How can a binder grip a surface where greasy side chains, exposed backbone and acidic loops lie side by side? That is the problem posed by this site on a bacterial metallo-beta-lactamase domain-containing protein, and the binder here is a nanobody. All structures are computer models, and all outcomes are predicted from them rather than measured.

Target sequence: MNISAAITVTPILVADLLVEGEVMPVYVHVIDHPDARVLVDTGMTELHPAVVAAFDPLLYPLSRQDFDVAGIDIVVNTHLHADHCGGNHLFADRPIYVQRRELDDARSEDDYTIREWVNAPGLRYVPVDGELDLLPGVRLVPAPGHTPGTQVVVVETGGRPVVICGDAAVWFGELDEPRTEGQQRIRALDPEKVWLAHEHEPWRPGVGHTEDQGPAEPRDGQGWSTT

Starting nanobody: QVKLEESGGGLVQAGGSLRLSCAASGRTFSIIAVGWFRQTPGKERELVAAIRGKTGKLHYADSVKGRFTISRDNAKSTVYLQMNSLKPEDTAVYYCAAVTKIGGWDYWGPGTQVTVSS

Numbering runs sequentially along each chain, not by an antibody scheme. Every swapped residue belongs to the binder, whose variable loops are called CDRs.

## Candidate 1

Phe29 in CDR1 rests on target Pro218, and Lys101 in CDR3 hydrogen-bonds to the backbone of target His146. What do F29S and K101G do?

Prediction: They are expected to reduce affinity greatly. No reliable pose emerges, perhaps because the smaller residues cannot reach those partners.

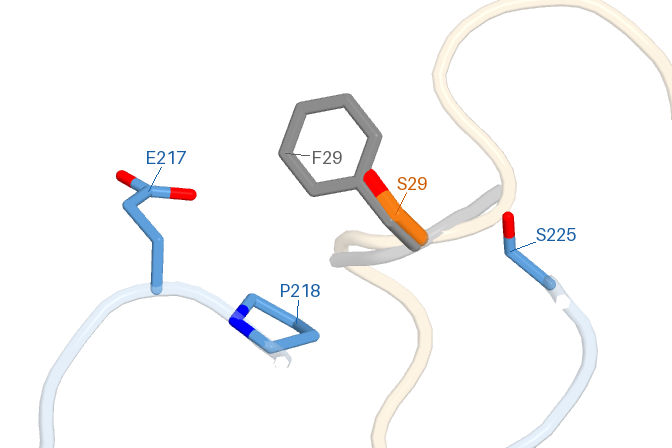
F29S overlaid on the earlier pose near target Pro218, with the old side chain gray, the new one orange and target residues blue. Dashes in these pictures mark polar contacts in a single prediction; only those that persist from model to model count as bonds in the text.

## Candidate 2

Val34 in CDR1 touches target Trp224. In CDR2, Lys54 contacts target Glu20, and His59 meets target Val52 and Ala53. How do V34R, K54I and H59Y fare?

Prediction: The candidate comes out far behind, with no dependable pose. Placing a charge beside the tryptophan may be costly, but no swap is isolated.

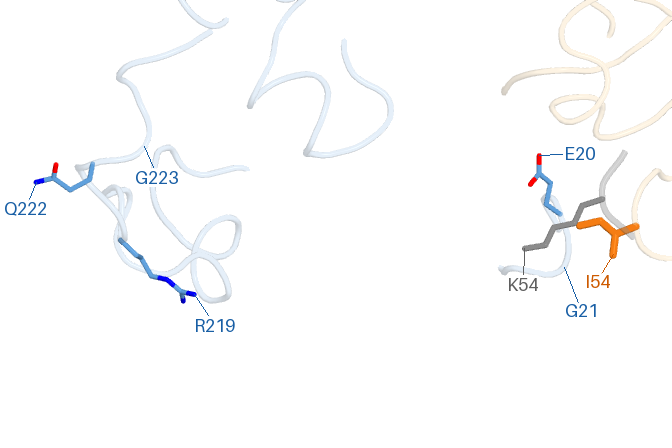
K54I near target Glu20 and Gly21.

## Candidate 3

Arg52 in CDR2 hydrogen-bonds to the target backbone at Leu18, Ala53 and Ala54, as Lys101 does at target His146. What follows from R52Y and K101L?

Prediction: The pair is predicted to impair binding severely, and the pose is uncertain. Losing two flexible, charged hydrogen-bond donors could be responsible.

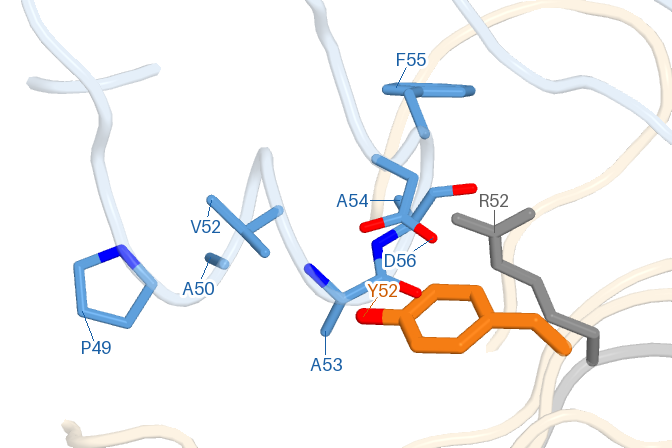
R52Y overlaid on the earlier pose near target Ala53, Ala54 and Phe55.

## Candidate 4

Besides making hydrogen bonds, Arg52 lies against target Ala54 and Phe55, while Phe29 covers target Pro218. What about F29L with R52Q?

Prediction: This candidate comes out far ahead and becomes the best design so far. Gln52 keeps a hydrogen bond to the backbone of target Ala53, and Leu29 only grazes the target's tail. These sparser contacts do not explain the gain.

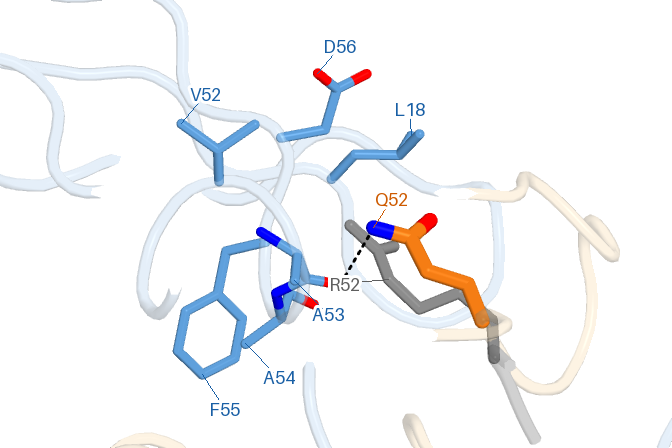
R52Q near target Leu18, Ala53 and Ala54.

## Candidate 5

In CDR2, Gly53 brushes target Trp224 and Ser225, and Gly56 has no steady partner. Gly104 in CDR3 just reaches target Phe55. What happens with G53A, G56S and G104W?

Prediction: The swaps are expected to enhance affinity, and all carry forward. Trp104 nestles among target Ala50, Val51, Ala82, Tyr112, Thr113 and Ile114. Its broad ring probably helps by filling a largely nonpolar pocket, as the other swapped residues gain no contacts, though it is not tested alone.

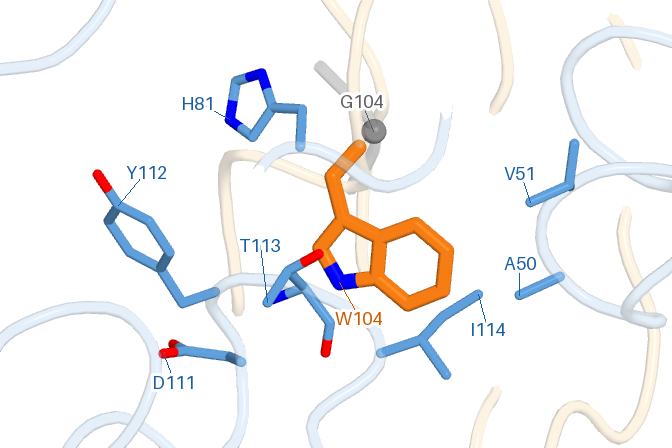
G104W near target Ala50, Val51, Tyr112 and Ile114.

## Candidate 6

Leu29 now lies along the target's tail between Arg219 and Trp224, Thr55 in CDR2 skims target Gly21, and Trp104 occupies its pocket. How do L29D, T55S and W104L compare?

Prediction: They are predicted to impair binding sharply. Asp29 sits near target Asp220, and Leu104 reaches only target Ala50 and Thr113. Charge repulsion and an underfilled pocket are both plausible causes.

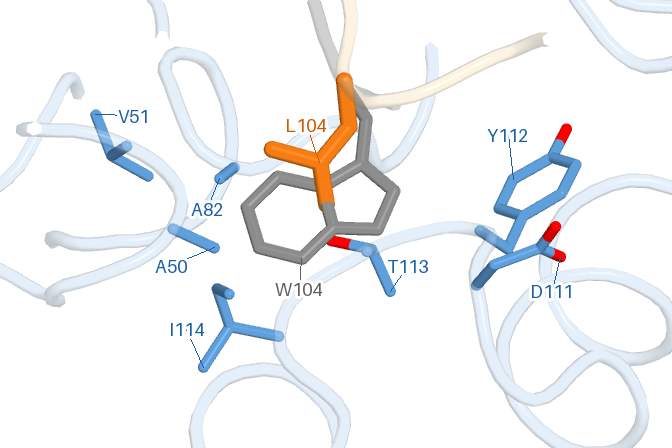
W104L near target Ala50, Tyr112 and Thr113.

## Candidate 7

Ala33 in CDR1 grazes target Ala54. Close to Trp104 and its pocket, Ile102 in CDR3 meets target Val19, Met24, Phe55, Val170 and His198. What do A33M, I102S and W104Q bring?

Prediction: The candidate falls far behind, and no trustworthy pose is found. Polar side chains probably suit these two hydrophobic patches poorly.

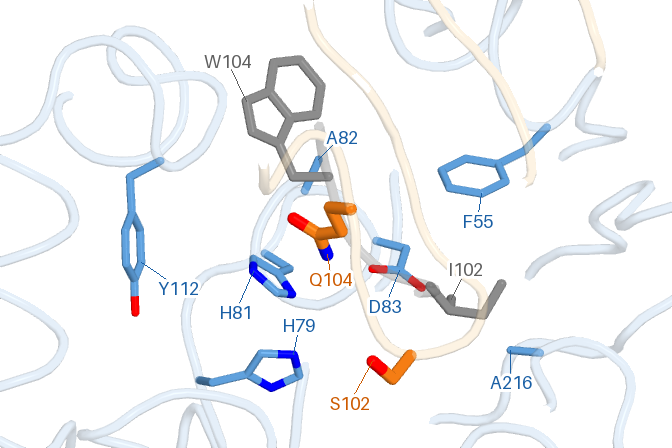
W104Q and I102S overlaid on the earlier pose near target Phe55, His81 and Tyr112.

## Candidate 8

Leu29 follows the target's tail, neighboring Ser30 brushes target Arg219, and Trp104 fills its pocket. Where do L29Y, S30Q and W104S lead?

Prediction: They are expected to reduce affinity substantially. Tyr29 touches target Pro218, Gln30 finds no lasting partner, and Ser104 meets only target His81. Emptying the pocket is again a likely cost.

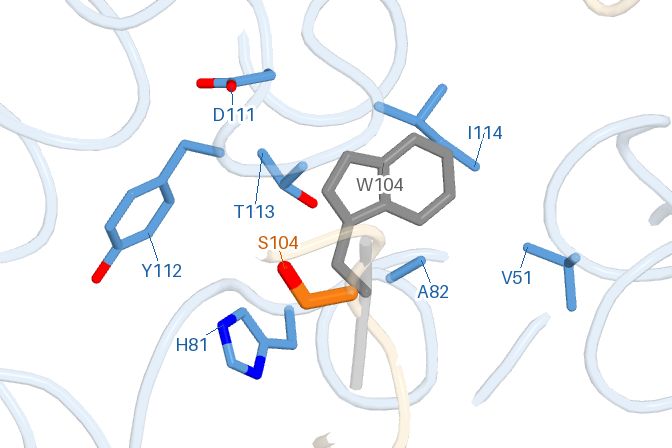
W104S near target His81, Ala82 and Tyr112.

## Candidate 9

Thr28 in CDR1 hydrogen-bonds to the backbone of target Gly223, and binder Ala53 lightly touches target Trp224 and Ser225. What is the effect of T28K and A53G?

Prediction: The pair is predicted to improve binding, giving a new best design so far. Lys28 lies against target Gln222, and the restored Gly53 makes no steady contact. Binder Ala24, Ile32 and Ala33 pick up target Trp224, Phe55 and Ala54 respectively. Other contacts lapse, so the benefit may come from a shift in seating.

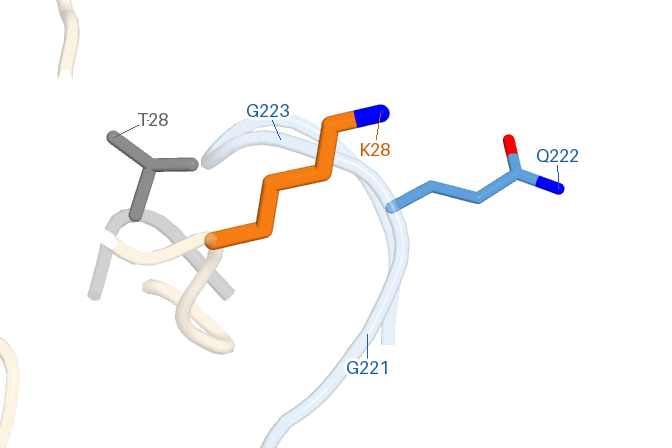
T28K near target Gly221, Gln222 and Gly223.

## Candidate 10

Lys28 leans on target Gln222, and Val99 in CDR3 on target Phe55. How does K28N with V99W turn out?

Prediction: It comes out far behind. Asn28 only skims the tail, while Trp99 touches target Ala54 and Phe55, and binder Trp104 loses target His81. The added bulk may disturb CDR3, or the shorter residue at 28 may be the cost.

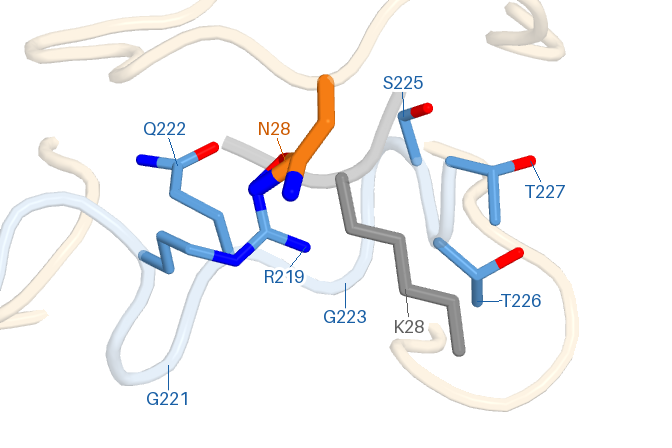
K28N near target Arg219, Gln222 and Ser225.

## Candidate 11

Val34 contacts target Trp224. Trp105 in CDR3 hydrogen-bonds to the backbone of target Ala50 and covers target Ala53 and Ala54. What do V34L and W105F change?

Prediction: Though conservative, they are expected to reduce affinity greatly. Leu34 scarcely meets target Trp224. Phe105 still touches target Ala50 and Ala54 but lacks the ring NH for the hydrogen bond, which may account for part of the loss.

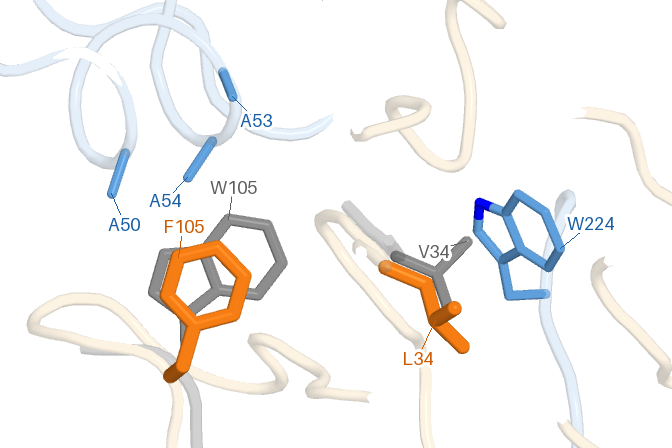
W105F and V34L with target Ala50, Ala53, Ala54 and Trp224.

## Candidate 12

In CDR1, Lys28 touches target Gln222, Leu29 now only brushes the tail, and Val34 meets target Trp224. What comes of K28T, L29F and V34M?

Prediction: This candidate comes out behind. Thr28 grazes target Pro218, Phe29 rests on it, and Met34 keeps target Trp224. Undoing two swaps from earlier gains may explain the result, although methionine could contribute.

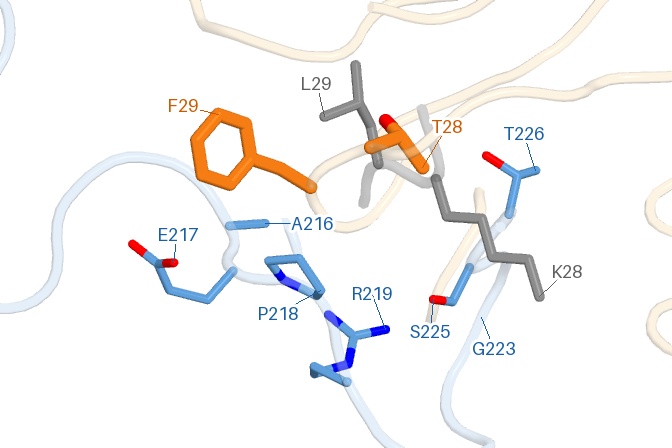
K28T and L29F near target Pro218 and Arg219.

## Candidate 13

With Lys28 on target Gln222 and Trp105 bonded to the backbone of target Ala50, how do K28P and W105F fare?

Prediction: They are predicted to impair binding severely, leaving no reliable pose. Phenylalanine again removes a hydrogen-bond donor, and proline may distort CDR1.

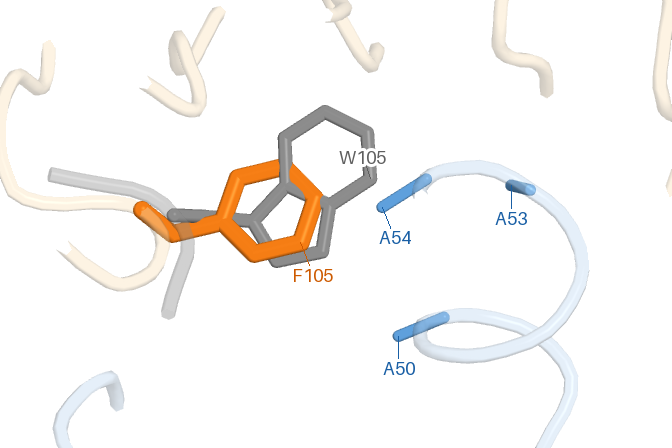
W105F near target Ala50, Ala53 and Ala54.

## Candidate 14

Thr100 in CDR3 just reaches target Pro218, and Trp104 spans the pocket between target Val51, His81 and Tyr112. What about T100L and W104L?

Prediction: The pair lands far behind. Leu100 has no steady partner, and Leu104 retains only target Ala50 and Val51. The pocket seems to need size as well as hydrophobicity.

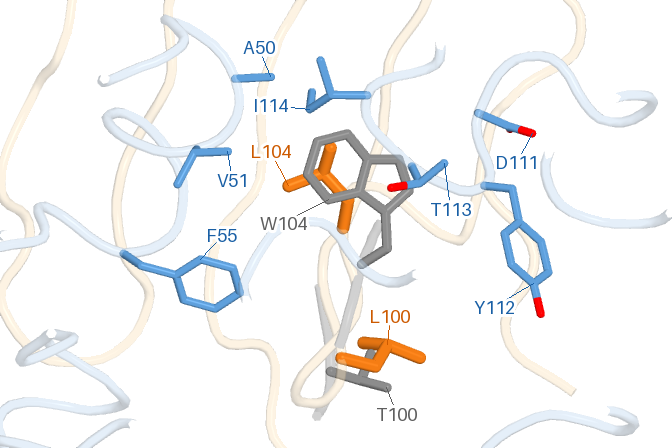
W104L and T100L with target Ala50, Val51 and Tyr112.

## Candidate 15

Val34 sits against target Trp224, while Gly53 makes no lasting contact. What results from V34L and G53K?

Prediction: The swaps are expected to reduce affinity sharply. Both new side chains touch target Trp224, yet binder Ala33, Glu44 and Arg45 lose packing elsewhere. Crowding near the tryptophan may shift the nanobody.

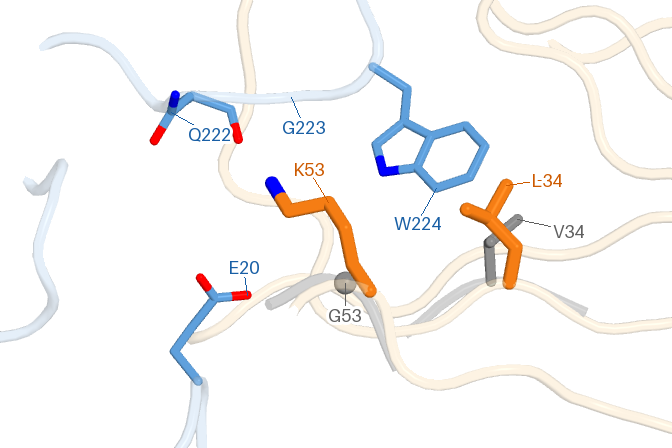
G53K and V34L near target Gly223 and Trp224.

## Candidate 16

Ile31 in CDR1 contacts target Trp224, and binder Ala50 in CDR2 brushes target Ala53. How do I31V and A50L compare?

Prediction: They come out far behind, without a dependable pose. Valine may loosen the fit around the tryptophan, or leucine may crowd the target helix.

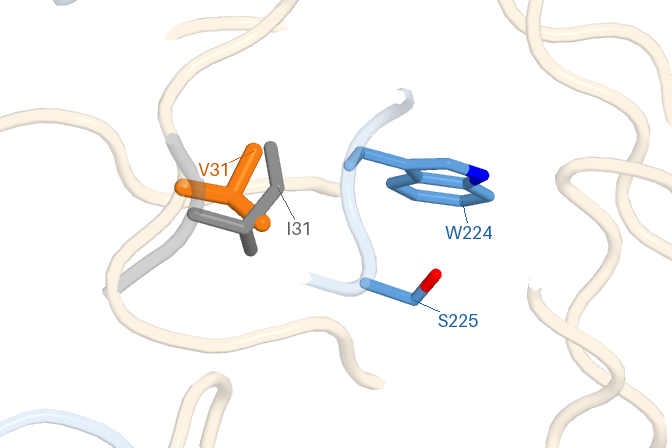
I31V near target Trp224 and Ser225.

## What the target wants

The best design overall is candidate 9, which carries T28K, F29L, R52Q, G56S and G104W. It comes out far ahead of the start in the prediction, with a confidently modelled interface.

Final sequence: QVKLEESGGGLVQAGGSLRLSCAASGRKLSIIAVGWFRQTPGKERELVAAIQGKTSKLHYADSVKGRFTISRDNAKSTVYLQMNSLKPEDTAVYYCAAVTKIGWWDYWGPGTQVTVSS

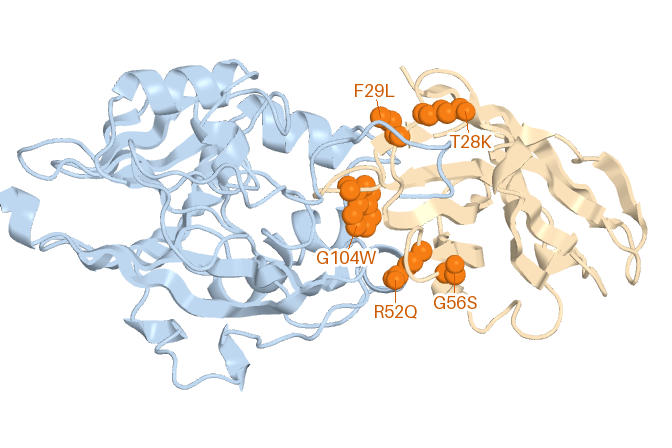
The final complex, with the target pale blue, the binder pale orange and side chains that differ from the start as orange spheres.

The predictions favor a hydrophobic CDR3: a large aromatic at 104 for the pocket beside target Tyr112, isoleucine at 102 against target Val19, Met24 and Phe55, and tryptophan at 105 to hydrogen-bond to the helix backbone. They also favor compact, branched Ile31 and Val34 around target Trp224, together with lysine at 28, leucine at 29 and glutamine at 52.

They disfavor smaller or polar replacements in those CDR3 anchors, extra bulk at binder positions 34, 50 and 99, and an acidic side chain near target Asp220. Because every candidate combines swaps, each single-position preference remains an inference.